# Reshaping a minibinder for ribosomal protein eL31

The target is the large ribosomal subunit protein eL31 from Thermoplasma: MADETVAQEVIINVPLRDAKASSRKRRADTAVSILRNFVSKKMKIDKGKIWIDPKVSEKIWERGREHIPSKMSVKVIKLEEGTTEIIMP

The starting design is a 93-residue minibinder: SPNYSPESRAVIERIRERLARAYRAAERGEMSHEAVDEVIREVIRMLEEAGSRELEDLLRYARGVLDIYRENVRMGWGISKAFFLRRFLREMQ

This is the structural model for those sequences.
């Protein structure tokens, strides 16, 4: 049974505008990578232990894969077991 | 969770059973990335075949899950198959 005890929880604002430097086809994918990298660096979390909830990705894509937001608020939940979840606030 | 019709609830329960079986296999180290991809595609097919307006949000969500899974595999981020499947299962209610 997975242990879901929360060690840390925070809401952060993540700038995503650098994704617009990518080709139109790759902007949404680049935005997801920027989000993962930002959370990894800010909270000192291994990228391989980060779950990005599909609802977060859907929010990035909701106006089309080339029309991504310039910034985004997400909730980051670090579990005692070491995994981290990025979800909508 | 929305109040689903009995027909839609039956579809969701079939999906949950499939995901639970895949999760247990992944815990045992018995799932490849290709096998997980196929399970996600199977879930998408079950939602498409149901053809229910009540399930359209879940269908959109499941398609997003496939995209994210494929990106994680392509990028080599090393996400746990068991963890991924358990999280997907949690959302199918």
């Amino acid at each position: 049974m997975a242990d879901e005890t929360v060690a840390q929880e925070v809401i952060i604002n993540v700038p995503l505008r650098d994704a617009k430097a990518s080709s139109r086809k790759r902007r949404a994918d680049t935005a997801v990578s920027i989000l993962r990298n930002f959370v990894s660096k800010k909270m000192k979390i291994d990228k391989g232990k980060i779950w990005i909830d599909p609802k977060v990705s859907e929010k990035i894509w909701e106006r089309g894969r080339e029309h991504i937001p310039s910034k985004m608020s997400v909730k980051v939940i670090k579990l005692e077991e070491g995994t981290t979840e990025i979800i909508m606030p | 969770s929305p109040n689903y019709s009995p027909e839609s609830r039956a579809v969701i329960e079939r999906i949950r059973e499939r995901l639970a079986r895949a999760y247990r296999a992944a815990e045992r180290g018995e799932m490849s990335h290709e096998a997980v991809d196929e399970v996600i595609r199977e879930v998408i097919r079950m939602l498409e075949e149901a053809g229910s307006r009540e399930l359209e949000d879940l269908l959109r969500y499941a398609r997003g899950v496939l995209d994210i899974y494929r990106e994680n595999v392509r990028m080599g981020w090393g996400i746990s198959k068991a963890f991924f499947l358990r999280r997907f299962l949690r959302e199918m209610q």

The site spans the target's helical residues V32, R36, P54, K55, S57, E58 and W61, strand residues I50, W51, I52, L79, T83 and E85, and loop residues D3, E4, K47, G48, K49, D53 and E81.

Every structure here is a prediction, and every statement about binding is inferred from those predictions, not measured. Each round applies one or more replacements to the reference, the best design so far. The first reference is the starting design, which cannot be placed reliably on the target.

## Helix 3 and the loop that follows

What happens with V65W, in the binder's helix 3, where the valine has no dependable contacts yet? The replacement is predicted to weaken binding. The placement stays uncertain, so no contact explains the decline.

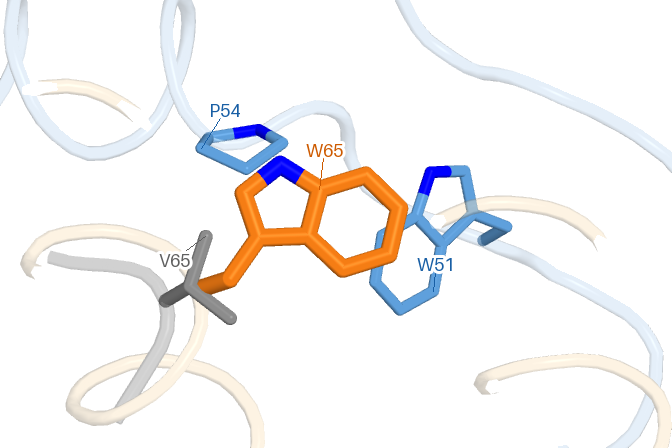
V65W near target W51 and P54, with the old side chain gray, the new one orange and target residues blue. Only one of the repeated predictions is pictured each time, with dashes for its possible hydrogen bonds; the text counts only contacts that most of the models share.

Does R74A+M75T, shortening two helix 3 residues that also lack defined partners, make a difference? Predicted affinity stays about the same, and the reference stands. A74 finds no lasting partner and T75 only grazes target S33, so neither appears to add much.

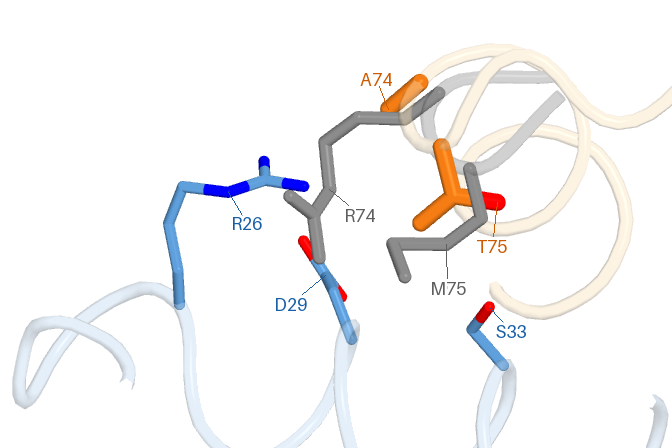
R74A+M75T near target R26, D29 and S33, with the old binder overlaid on the new pose.

What about W77A, which trims a loop tryptophan whose position against the target is unresolved? This design is predicted to bind far better and becomes the reference. A77 rests against target R36 in a now well-defined complex. The bulky ring may have kept the loop from settling against the target.

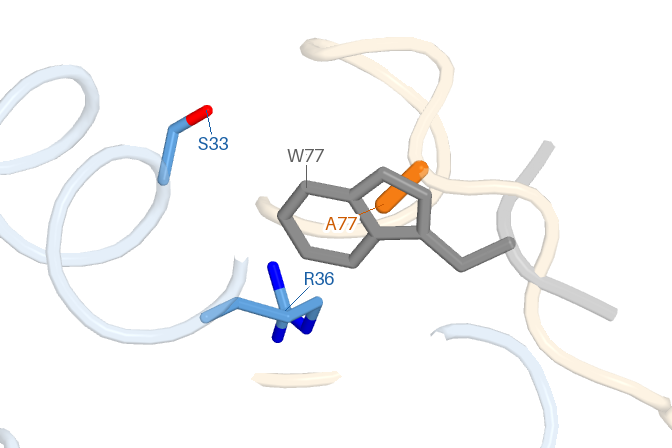
W77A near target S33 and R36.

Binder Y61 now hydrogen-bonds to target W51 and leans on both W51 and P54, while binder I79 lies against target G48. How does Y61V+I79L fare? It underperforms badly in silico, and the pose becomes unreliable. Valine lacks both the ring and the hydroxyl, and leucine branches differently from isoleucine, but their effects cannot be separated.

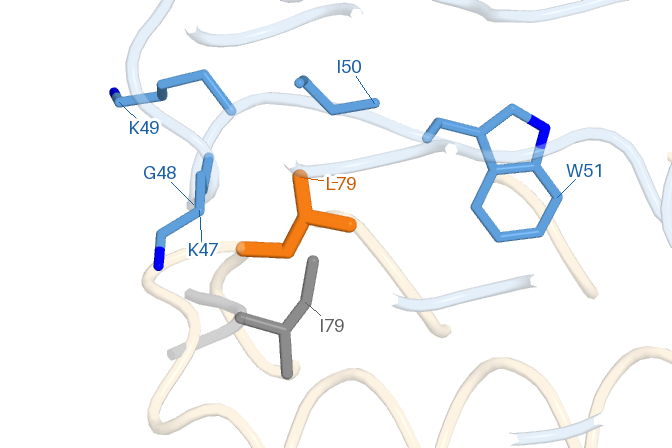
I79L near target K47, G48, K49, I50 and W51.

What follows from V65P+M75R, given that the valine touches target W51 and the methionine target S33? Predicted affinity is much lower, with no trustworthy placement. Proline interrupts a helix's backbone hydrogen bonding, and arginine may bring positive charge near target R36. Either could be responsible.

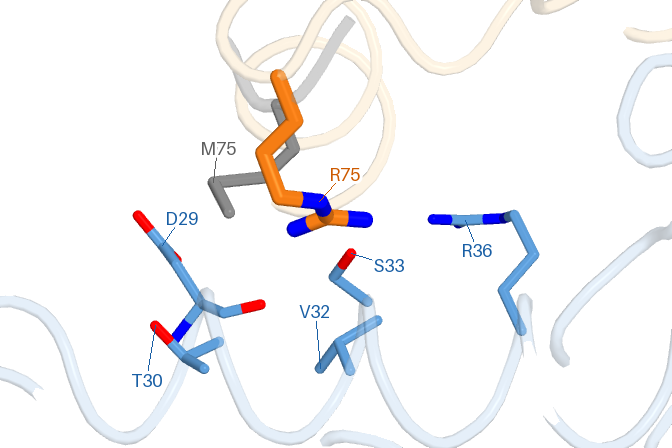
M75R near target V32, S33 and R36, with the variant overlaid on the earlier pose.

## The surface around target W51 and P54

Binder I68 sits against target I52, P54 and S57. What does I68W do there? It is predicted to weaken binding sharply, and the complex loses definition. Tryptophan is probably too large for a spot so closely bordered by the target.

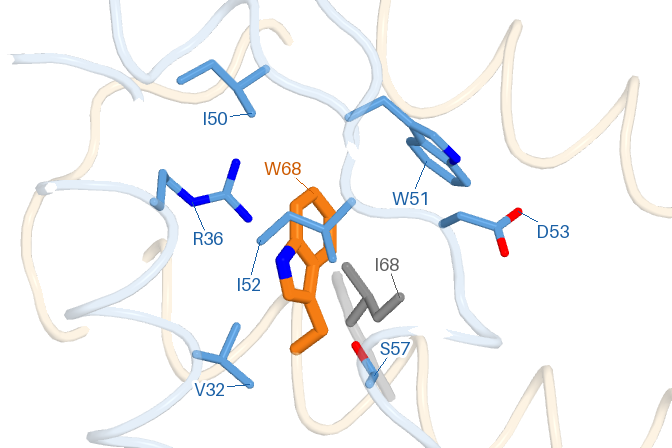
I68W near target W51, I52, D53 and S57.

In the binder's helix 4, F83 covers target K49, I50, W51 and T83. How does the interface respond to F83D? The design is predicted to bind far worse and has no settled position. A short, charged aspartate is likely a poor substitute for a broad nonpolar ring, since burying a carboxylate means stripping away its water.

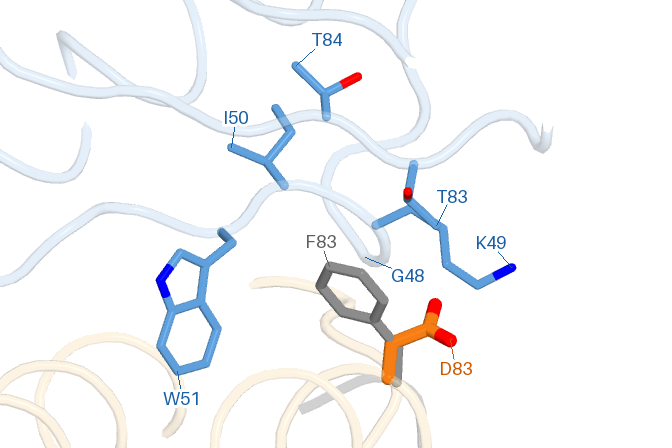
F83D near target K49, I50, W51 and T83, with the variant overlaid on the earlier pose.

Binder G64, in helix 3, just brushes target P54. What comes of giving it a side chain with G64V? Predicted affinity falls steeply, and the docking becomes uncertain. Glycine may be what lets the helix approach closely, leaving no room for a branched valine.

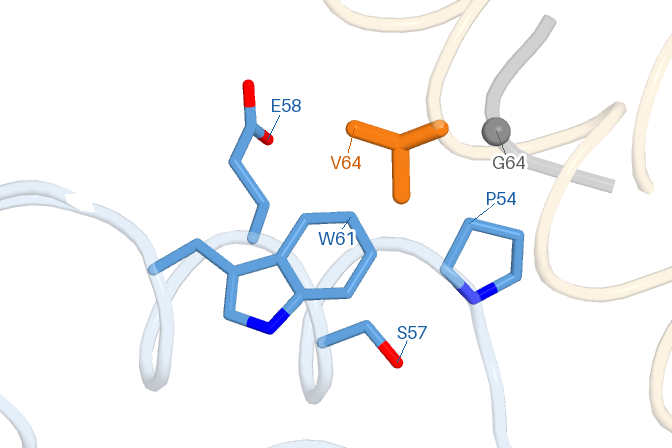
G64V near target P54, S57, E58 and W61.

How about Y61W+A77M, enlarging both the tyrosine that meets target W51 and P54 and the alanine beside target R36? The pair underperforms by a wide margin in silico, with no dependable pose. Tryptophan lacks the tyrosine's hydroxyl, and methionine returns bulk to a position where trimming helped, though neither is tested alone.

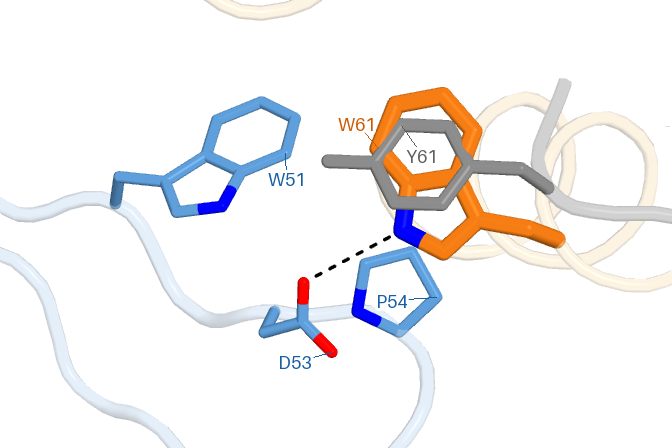
Y61W near target W51, D53 and P54.

Binder R90, in helix 4, lies along target E4 and forms a salt bridge with it. What is the effect of R90A? Binding is predicted to weaken greatly, and the binder can no longer be positioned with confidence. Alanine offers neither the reach nor the charge, suggesting that this pairing helps anchor the reference.

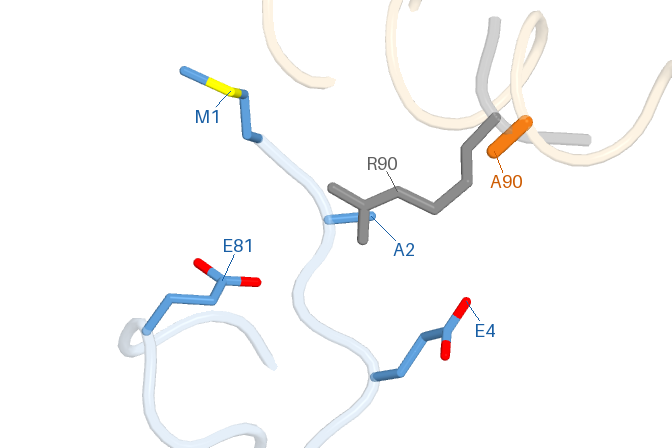
R90A near target M1, A2, E4 and E81.

Binder V65 still touches target W51. What does V65F make of that position? It is predicted to strengthen binding and becomes the reference.

The pose shifts, and F65 settles against target P54. Binder Y61 gives up its hydrogen bond and packing with target W51 to meet K55, binder M75 reaches target R36 and K47, and binder I68 loses its packing with target S57. An aromatic face suits a proline ring, which may explain the gain. Tryptophan did not help here, but it is larger and was tried before W77A gave the binder a defined pose.

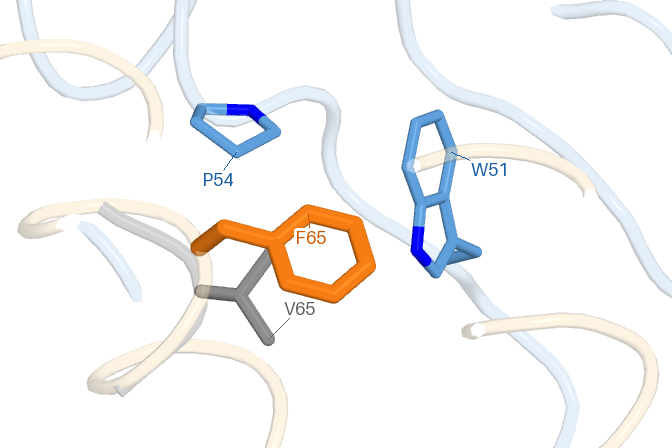
V65F near target W51 and P54.

## In and around the helix 3 contact face

Binder Y69 has no persistent contact with the target. Does removing its hydroxyl with Y69F matter? Predicted affinity is lower, so the reference is kept. F69 makes no stable contact either. Elsewhere, binder Y61, F65 and I68 gain contacts with target D53, W51 and P54 respectively, while binder R87 loses its salt bridge to target E4. Any effect seems indirect, and the contacts do not clearly account for it.

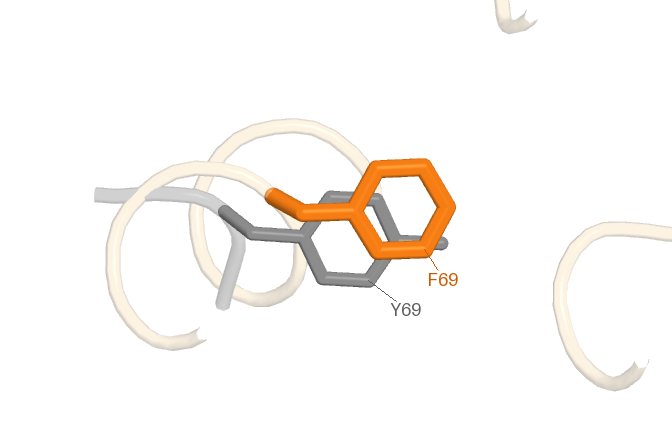
Y69F, with no target residue close enough to be drawn.

Binder H33, in helix 2, has no regular target partner, and binder I68 now only skims target W51, I52, P54 and S57. Where does H33Y+I68Q lead? It outperforms the reference in silico and takes its place.

Y33 stays out of steady contact, whereas Q68 lies against target W51. Binder F65 also reaches that tryptophan, binder Y61 hydrogen-bonds to target D53, and binder G78 forms a backbone-to-backbone hydrogen bond with target G48. In exchange, binder E71 loses its salt bridge to target R36, and binder R87 its packing with target W51. A slender, flexible glutamine may fit where tryptophan could not, but a contribution from Y33 cannot be excluded.

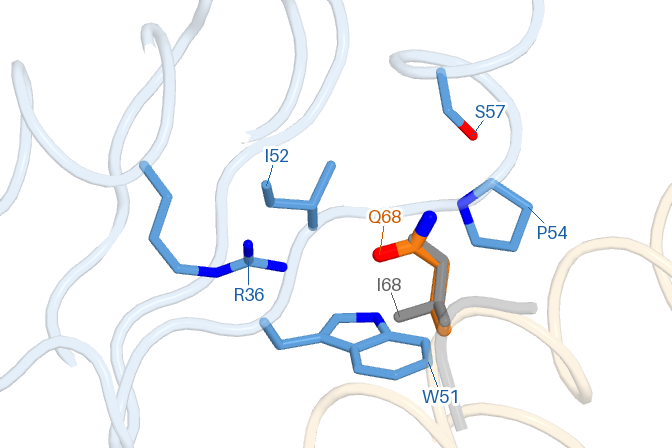
I68Q near target R36, W51, I52, P54 and S57.

With binder Y69 now lightly touching target W51, what does Y69F do in this setting? Predicted affinity is essentially unchanged, and the tyrosine stays. F69 keeps the same faint contact. Binder Y61 gains packing with target D53 and binder Q68 a hydrogen bond to target S57, but binder G78 loses its backbone bond to target G48. These changes may offset one another, and in neither setting does removing the hydroxyl help.

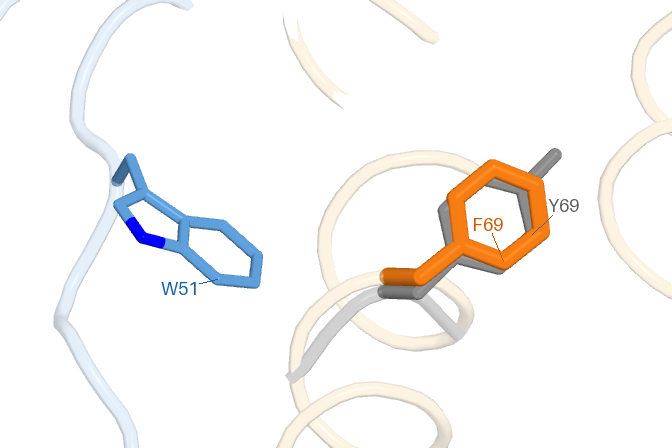
Y69F near target W51.

## Helix 4 and the approach to it

Binder F83 now nestles among target E4, W51, L79, T83 and E85. How does F83L, a smaller but still nonpolar choice, compare? It is predicted to bind much worse. L83 reaches only target A2 and T83. Binder E27 and Q68 pick up target M1 and I52 respectively, but the bond from binder G78 to target G48 disappears, as does the salt bridge from binder R86 to target E81. Taken with the aspartate result, this suggests that the site needs the ring's size and flatness as well as its nonpolar character.

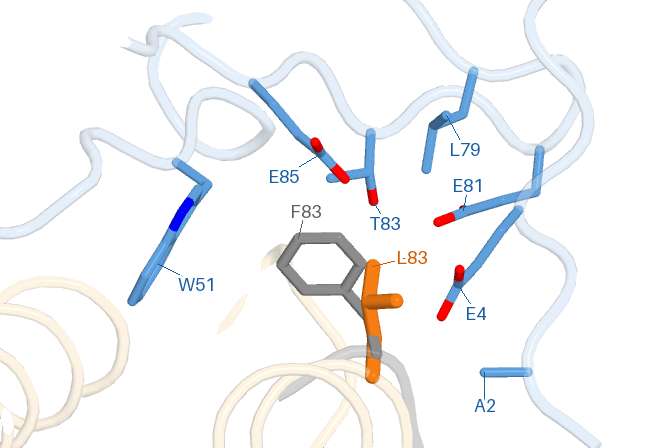
F83L near target A2, E4, W51, L79, T83 and E85.

Binder M75 lies against target R36 and K47, and the binder's loop residue S80 has only glancing contact with target E81. What results from M75L+S80P? Predicted affinity is higher, and this design becomes the reference.

L75 keeps the contact with target R36, and P80 presses against target E81. Binder R60 comes to rest on target E58 and W61, and binder Q68 on target I52. Binder R86 loses its salt bridge to target E81, but binder E91 is no longer close to the like-charged target D53. Proline may stiffen the loop in a useful shape, although the gain belongs to the pair.

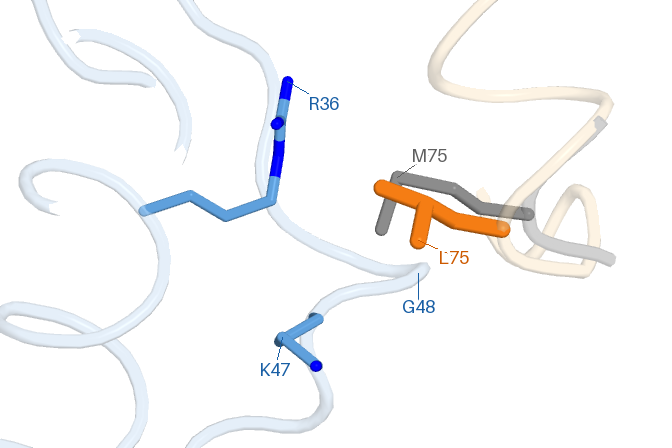
M75L near target R36, K47 and G48.

## The resulting interface

The best design overall carries H33Y+V65F+I68Q+M75L+W77A+S80P: SPNYSPESRAVIERIRERLARAYRAAERGEMSYEAVDEVIREVIRMLEEAGSRELEDLLRYARGFLDQYRENVRLGAGIPKAFFLRRFLREMQ

It is predicted to bind far better than the starting design, with a confidently modelled interface.

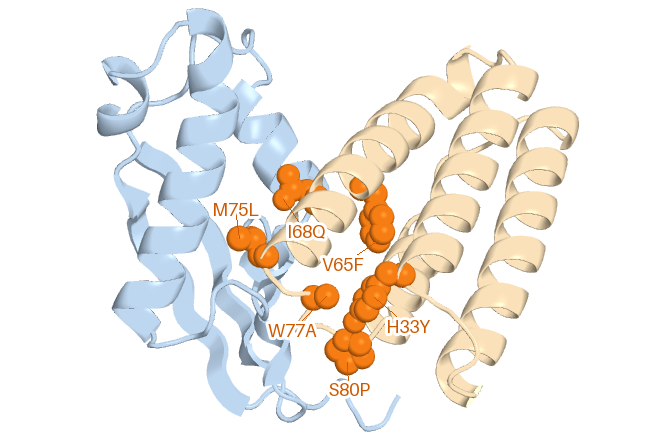
The whole final complex, with the target pale blue, the binder pale orange and side chains that differ from the start as orange spheres.

## What this target wants

The predictions favor aromatic and nonpolar side chains around target W51, which is met by binder F65, I79, F83 and F84, along with Q68. Single replacements support phenylalanine at binder position 65, which also covers target P54, and at 83, which also covers target L79, T83 and E85.

Polar contacts surround this core in the model. Binder Y61 hydrogen-bonds to target D53, Q68 to target R36, and N72 and G78 to the backbone of target G48. Binder R60 pairs with target E58, R86 and R87 with target E4, R87 also with target E85, and E91 with target K55. Most of these are not tested individually. Arginine at binder position 90 is favored over alanine in the earlier pose, though it is not among the final contacts.

The predictions also favor keeping the binder small at G64 and A77. Y33, Q68, L75 and P80 have support only as members of pairs. The choices to avoid are tryptophan at binder positions 68 and 77, valine at 64, and aspartate or leucine at 83, while Y69F offers no predicted benefit.